# Substitutions in a minibinder against an AdoMet activation domain-containing protein

The surface covered by the binder combined a partly hydrophobic helical face, glycine-containing loops and several charged side chains. It belonged to an AdoMet activation domain-containing protein from Bacillota, and the sequence used may represent a single domain.

Target sequence: MKIERQEVLRYLGYRQQTLDTAMDTLLRECLAEMEGTLRKSYVYDIYPVEIKGDQVKLLSTNLTFPSKDLCQHLQNSDRCVLMAATLGLKIDQKIAFYSRFELTKGIIMDACATTAIEALCDEVQLEVAAKAEQEGYTITNRYSPGYGDLSLTHQKDILKVLNTYPRIGLTVNENYLMLPRKSVTALIGLEKYAGHKETAVAKDKCNNCLAKNCRFRRGGDISEEKP

Starting binder, 89 residues: GKKILINAGLILNAIEEAIERYKELGDEEKLKEIKKLRKKFLKIVEEAEGGKKLNYAEKEKMEIIVDEEDAKRVFKLSGEAKKKLEKRR

In silico complex, binder last:
């Protein structure tokens, strides 16, 4: 997993400023220390999706999401991936330690870890996209509880359905705070592909483009589109 | 005092952890102190929202400008509460 320095700087509030030498050194130190600290893990499972009114139901589960935004996100999906990912407890402990004793380092380490959990989720999404393609599916982007009108209150049931505590050591408390803190849950829609075949392919790059900007996201008409 | 830019989630999470821990410890003096800091930081978050009702995930990504000594005090209180509970357990 590669952590983009520019993304860390964005979380730190640096837009196009240059870092002074001391801050640059501290950032490099935090990135290196984090690399040895991460205990990355993730899980995901696939569920048929039913959209009814303003609700998304994951079949074979007790999950029902009253959310117009999620309905729109999954409007062309007949299945979805439910995923969870975490960086583990050790990075949380280092952030807490530095926040207490070296606040600037704690702030930088927190930004590094936020960038790292997003990068881990991107890697999971790429894996999901590759598997979905093998079955004739393209994917949507991730959609997480706490965004739009999808309530954060669903976190507990998501973690229970995925059985995250024994699988990856991930749980949630009464205030919907995930433990470990640098953790994500998300839904990724799977959209059935119409069988289109590209003629000249940077195949890995096309898979990413199809996953992000599916030309077939409306997915309605099935036509023979071989060039 | 000196002002710093800090992630709202980082500091609010530390505050809530400290509150839970000082309740468990029965330390009413420290509980009163951390609750006072919570009120101060929640006001800063509300002003930074600019009338926008942000959910928790959106607040976790928000950056706020706070007094550095107040932020240090939050993290000191949170760490001390954690250490005291670990000694009991």
């Amino acid at each position: 997993m590669k952590i983009e320095r520019q993304e860390v700087l964005r979380y730190l509030g640096y837009r196009q400023q240059t870092l002074d030498t001391a801050m640059d050194t501290l950032l490099r130190e935090c990135l290196a220390e984090m690399e040895g600290t991460l205990r990355k893990s993730y899980v995901y499972d696939i569920y048929p999706v039913e959209i009814k009114g303003d609700q998304v139901k994951l079949l074979s589960t007790n999950l029902t999401f009253p959310s117009k935004d999620l309905c729109q996100h999954l409007q062309n999906s007949d299945r979805c991936v439910l995923m969870a990912a975490t960086l583990g407890l050790k990075i949380d402990q280092k952030i807490a330690f530095y926040s207490r004793f070296e606040l600037t380092k704690g702030i930088i380490m927190d930004a590094c870890a936020t960038t790292a959990i997003e990068a881990l989720c991107d890697e999971v999404q790429l894996e999901v996209a590759a598997k979905a393609e093998q079955e004739g599916y393209t994917i949507t982007n991730r959609y997480s509880p706490g965004y739009g009108d999808l309530s954060l209150t669903h976190q507990k049931d998501i973690l229970k359905v995925l059985n995250t505590y024994p699988r990856i050591g991930l749980t949630v408390n009464e205030n919907y705070l995930m433990l470990p803190r640098k953790s994500v849950t998300a839904l990724i829609g799977l959209e059935k592909y119409a069988g289109h075949k590209e003629t000249a392919v940077a195949k890995d790059k096309c898979n990413n483009c199809l996953a992000k900007n599916c030309r077939f996201r409306r997915g309605g008409d099935i036509s023979e589109e071989k060039p | 005092g000196k002002k710093i830019l800090i992630n709202a989630g980082l500091i609010l999470n530390a505050i809530e952890e400290a509150i839970e821990r000082y309740k468990e410890l029965g330390d009413e003096e420290k509980l009163k102190e951390i609750k006072k800091l919570r009120k101060k930081f929640l006001k800063i978050v509300e002003e930074a929202e600019g009338g926008k009702k942000l959910n928790y995930a959106e607040k976790e990504k928000m950056e706020i400008i706070v007094d550095e000594e107040d932020a240090k005090r939050v993290f000191k209180l949170s760490g001390e509460a954690k250490k005291k509970l670990e000694k009991r357990r």

In the starting model, binder I4, I6, L10 and F75 lay against a helical patch formed by target S99, L103, I107 and D110. Binder N55, Y56, A57 and K61 met the region of target G146, Y147 and L152, while binder N13 and E17 engaged target R181. All structures and outcomes here came from computed predictions, not from measurements.

Each variant was compared with its parent, the best design up to that point. Residues belong to the binder unless identified as the target's.

## G79R/K82T

Introducing G79R/K82T brought a steep decline in predicted binding. In the parent's helix 4, G79 had grazed target R100 and K82 had grazed target Q93, but the variant could not be placed reliably. Arginine at 79 may have crowded or repelled target R100, although its effect was not separated from that of K82T.

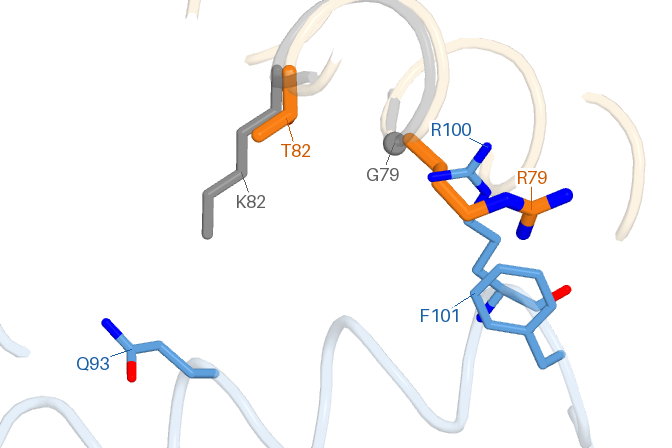
G79R/K82T beside target Q93, R100 and F101, with old side chains in gray, new ones in orange and target residues in blue. These views use one predicted model apiece and draw its polar contacts as dashes; the text follows the consensus of the predictions, so the two can differ.

## E20K/K72G

The main finding for E20K/K72G was that it weakened the modelled interaction. E20 had only brushed target N173 and N175, as K72 had target L103, so these contacts explained little. The variant's binding mode was uncertain, and glycine may have destabilized helix 4.

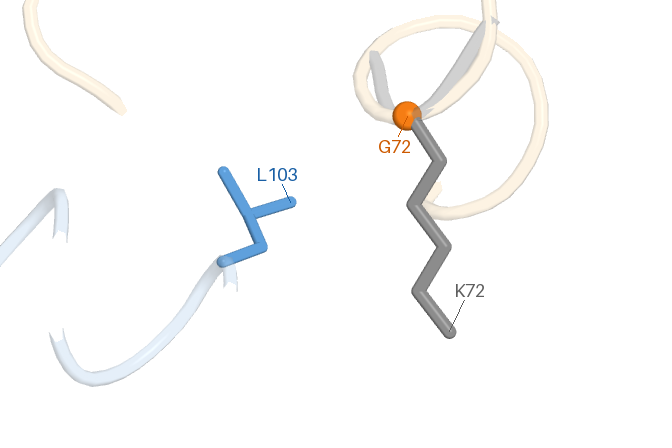
K72G shown with target L103.

## L10F/F75M

Predicted binding by the L10F/F75M variant trailed far behind that of the parent. L10 had rested against target I107 and D110, and F75 against target S99 and L103. No dependable arrangement emerged after the change, perhaps because enlarging one side chain and removing the ring of the other spoiled the fit, even though both remained hydrophobic.

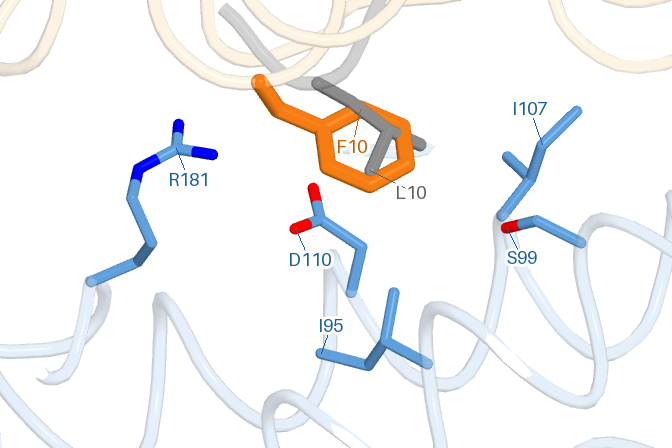
L10F among target I95, S99, I107, D110 and R181.

## A71P/K76R

With A71P/K76R, the complex was expected to form much less readily. A71 and K76 had made only marginal contact with target L103 and R100, respectively, and the variant had no well-defined position. Proline lacks the amide hydrogen needed for helical hydrogen bonding, so distortion of helix 4 was a plausible cause.

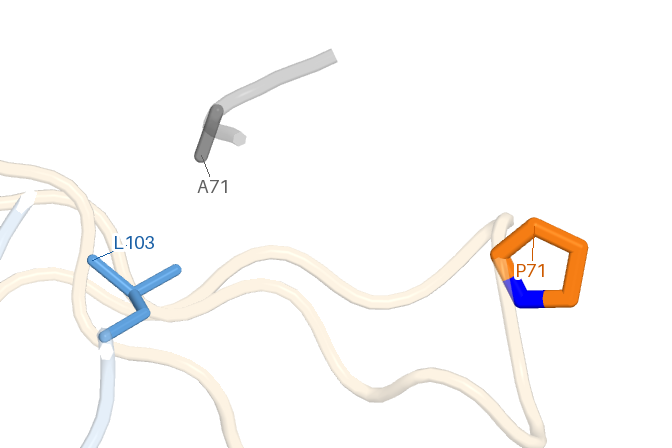
A71P next to target L103.

## E68D/F75V

Introducing E68D/F75V produced a large drop in computed binding. E68 had only skimmed target L103, whereas F75 had packed against it. The new contacts could not be established, but valine is shorter than phenylalanine and less suited to a helix, and may have left this patch poorly covered.

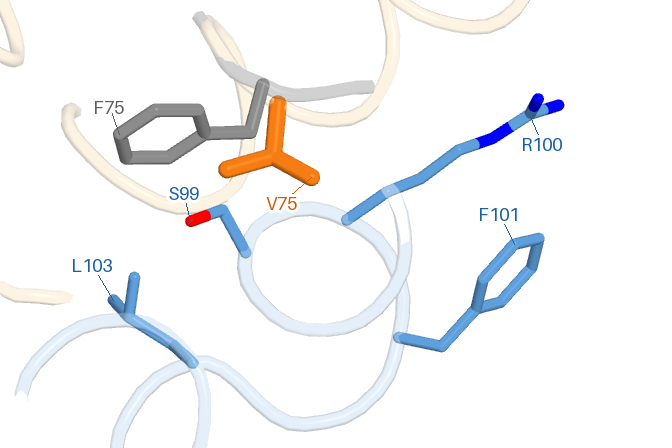
F75V with target S99, R100, F101 and L103.

## N13T/A71E

The notable effect of N13T/A71E was a much weaker predicted interaction. N13 had lain against target R181, with A71 at the edge of target L103. The variant gave no trustworthy geometry; a branched side chain in helix 1, a charge beside the target leucine, or both could have been responsible.

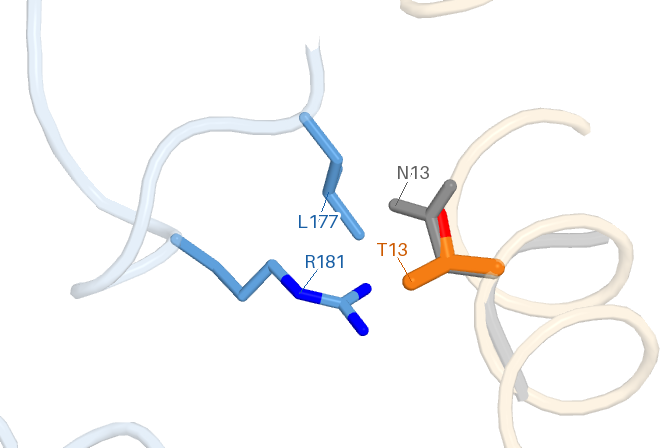
N13T beside target L177 and R181.

## L10W/F75L

Modelled binding by the L10W/F75L variant fell far short of the parent's. Both original residues had packed on the target's helical patch, and no reliable placement was found once they were replaced. As with L10F/F75M, the result suggested that shape mattered here, without showing which substitution cost more.

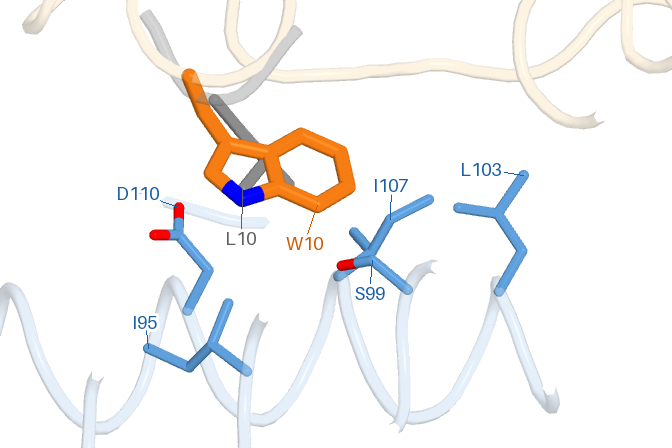
L10W among target I95, S99, L103, I107 and D110.

## A57M

When the binder carried A57M, the complex was predicted to form far more readily. A57, in helix 3, had packed against target Y147. M57 retained that contact, extended the packing to target G146 and formed a backbone-to-backbone hydrogen bond with that glycine. Because this bond did not involve the side chain, the longer, flexible methionine probably helped by filling space and seating the helix against the target loop. This variant became the parent.

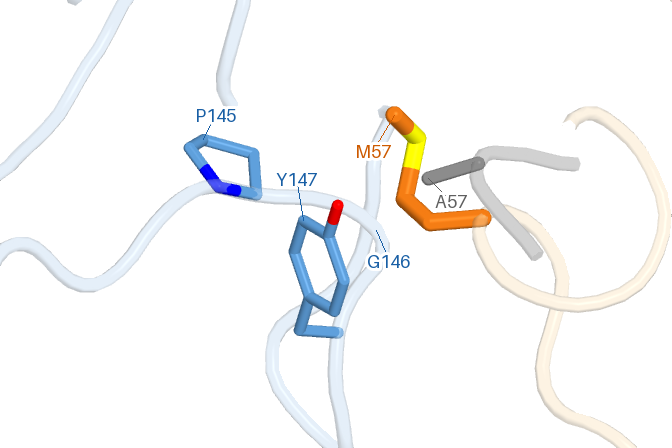
A57M alongside target P145, G146 and Y147.

## F75L/K76R

Introducing F75L/K76R led to a sharp decline in predicted binding. F75 had covered part of the target's helical face, and K76 had lightly touched target R100. The variant's orientation was unresolved. Since K76R preserved the charge, loss of the aromatic ring seemed the likelier cause, though it was not tested alone.

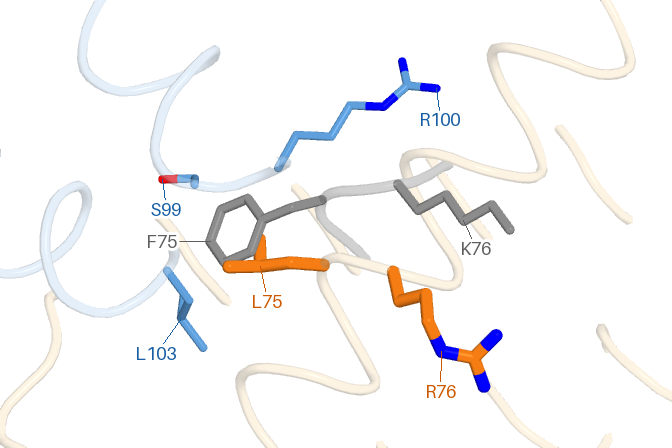
F75L/K76R with target S99, R100 and L103.

## E16W/N55L

The key result for E16W/N55L was that it greatly weakened the computed interaction. In the parent, E16 had glanced against target L177 and loop residue N55 had packed on target Y147. With no credible model of the new interface, neither the bulk of tryptophan nor the loss of a polar loop residue could be singled out.

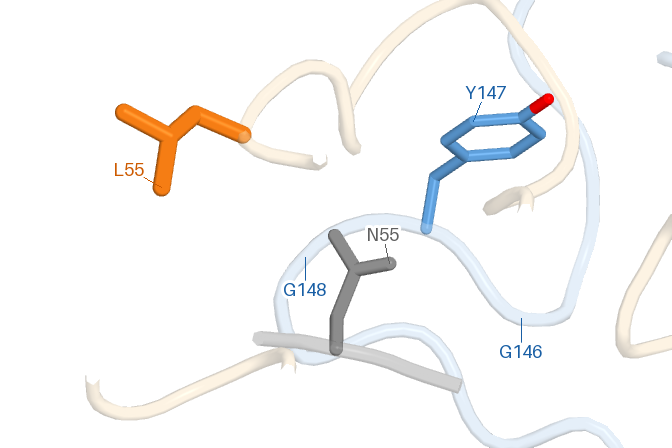
N55L near target G146, Y147 and G148.

## N7R/K76D

Predicted binding by the N7R/K76D variant surpassed that of the parent. N7, in strand 1, had scarcely reached target D110, whereas R7 formed a salt bridge with it, despite lying near the positively charged target K182. D76 replaced a like-charge pairing with a salt bridge to target R100, and K72 also gained packing on target L103. Better charge complementarity probably explained the gain, but its share at each position was unknown. Both substitutions were carried forward.

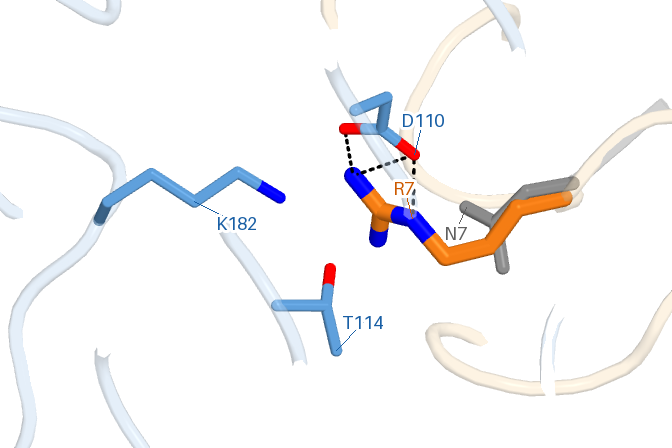
N7R with target D110, T114 and K182.

## F75S/K83Q

After F75S/K83Q, the complex was expected to assemble far less readily. F75 had packed against target S99, R100 and L103, while K83 had no persistent target contact. The variant could not be positioned with confidence, most plausibly because small, polar serine could not replace the ring's packing surface.

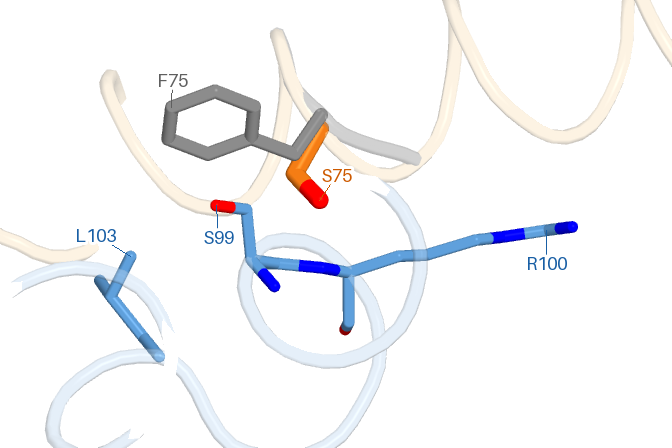
F75S beside target S99, R100 and L103.

## R7K/K61H

Introducing R7K/K61H gave a large loss of modelled binding. R7 had paired with target D110, while K61 had formed a salt bridge with target E118 and a hydrogen bond to target Y147. The shorter replacements may have failed to reach these partners, although the variant's contacts remained undetermined.

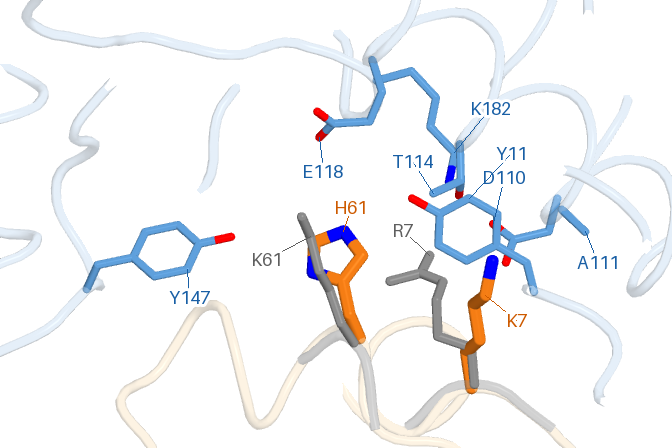
R7K/K61H among target Y11, D110, T114, E118, Y147 and K182.

## I6E/E17D

The main point about I6E/E17D was that it severely weakened the predicted interaction. I6 had packed against target I107, and E17 had formed a salt bridge with target R181. No convincing complex resulted. A charge placed at a hydrophobic contact and a shortened acidic side chain could each have contributed.

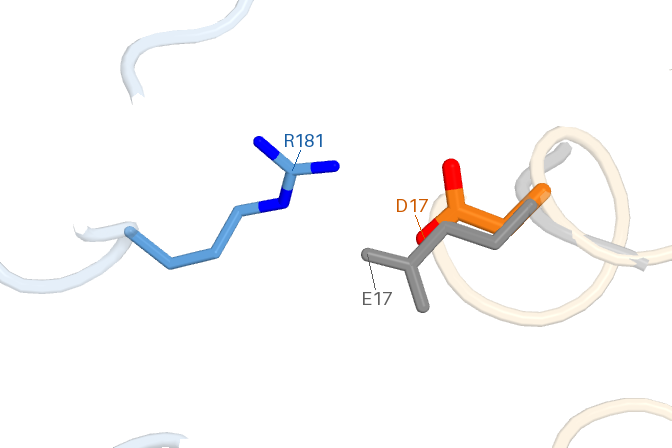
E17D shown with target R181.

## L5M/K61H

Computed binding by the L5M/K61H variant resembled that of the parent, which was retained. M5, like L5, only skimmed target L12, G13 and I107. H61 lost the lysine's salt bridge and hydrogen bond, making faint contact with target Y11, T114 and Y147. Unless M5 compensated, those polar interactions were dispensable, which pointed to R7K, alone or in combination, as the source of the R7K/K61H decline.

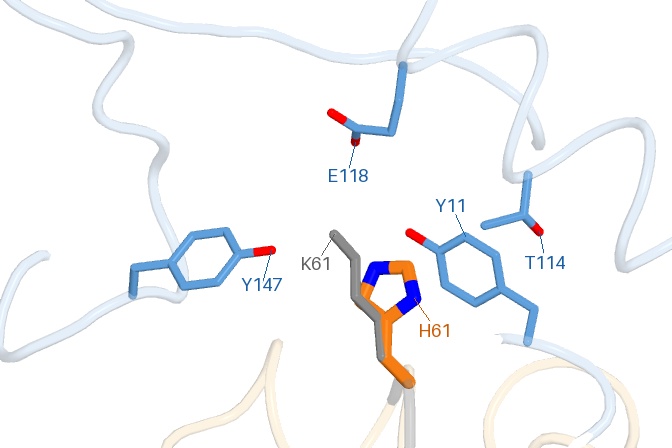
K61H with target Y11, T114, E118 and Y147.

## E63I/K83D

With E63I/K83D, the complex was predicted to form more readily. E63, in strand 2, had loosely bordered target R10 through G13, whereas I63 packed against target Y11 and G13. L5 also gained packing on target G13, and K61 on target Y11. Unlike K83, D83 reached the target, forming a salt bridge with target R100 as D76 lost its own. Since one bridge replaced another, the added packing may have mattered more, but neither substitution was isolated. Both were kept in the new parent.

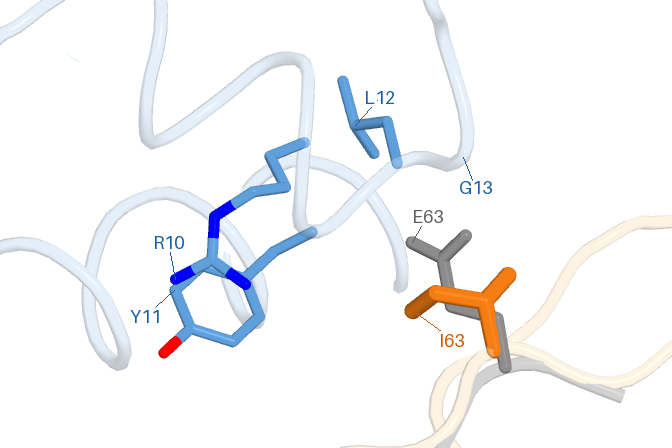
E63I alongside target R10, Y11, L12 and G13.

## R7Y/G79Y

Introducing R7Y/G79Y caused a steep fall in predicted binding. Tyrosine could not reproduce the salt bridge from R7 to target D110, and a ring in place of G79 may have crowded target R100. Both explanations remained tentative because the variant lacked a reliable bound structure.

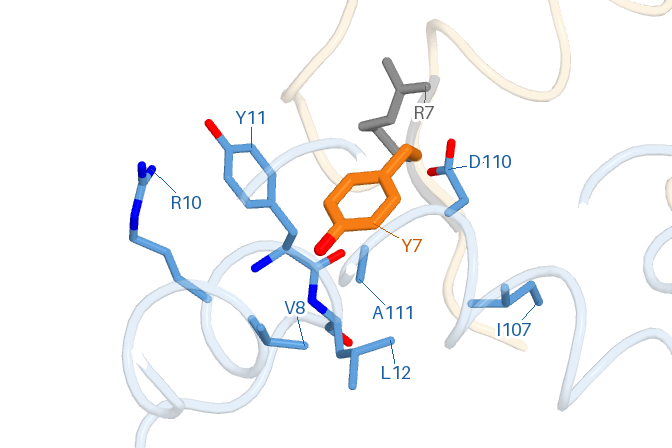
R7Y near target R10, Y11, L12, I107 and D110.

## The best design and the target's preferences

The best design was A57M/N7R/K76D/E63I/K83D. Its predicted binding far exceeded that of the starting binder, and its interface was modelled with confidence.

Final sequence: GKKILIRAGLILNAIEEAIERYKELGDEEKLKEIKKLRKKFLKIVEEAEGGKKLNYMEKEKMIIIVDEEDAKRVFDLSGEAKDKLEKRR

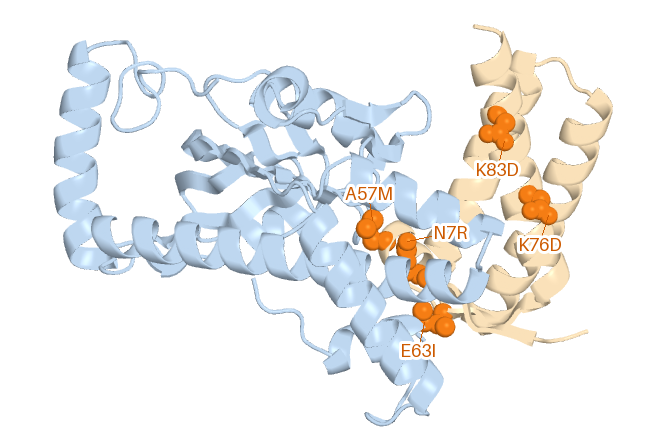
The final complex, with the target in pale blue, the binder in pale orange and side chains that differ from the start as orange spheres.

The predictions favored closely fitted hydrophobic side chains on the target's helical face: I4 on target L103, I6 and L10 on target I107, and F75 across target S99, R100 and L103. At target G146 and Y147 they preferred methionine to alanine at position 57, the only gain traced to a single substitution, with N55 and Y56 contacting the same region. Nonpolar I63 appeared to suit target Y11 and G13.

Around this packing, the favored designs carried complementary charges: arginine at 7 for target D110, glutamate at 17 for target R181, and aspartate at 76 or 83 for target R100. Position 61 seemed more tolerant, despite the salt bridge from K61 to target E118.

The predictions argued against replacing F75 or R7, enlarging L10 or G79, placing a charge at position 6, and putting proline or an extra glycine into helix 4. Each of these cautions rested on paired substitutions, and the most consistent concerned F75, since every variant that replaced it was predicted to bind far worse than its parent.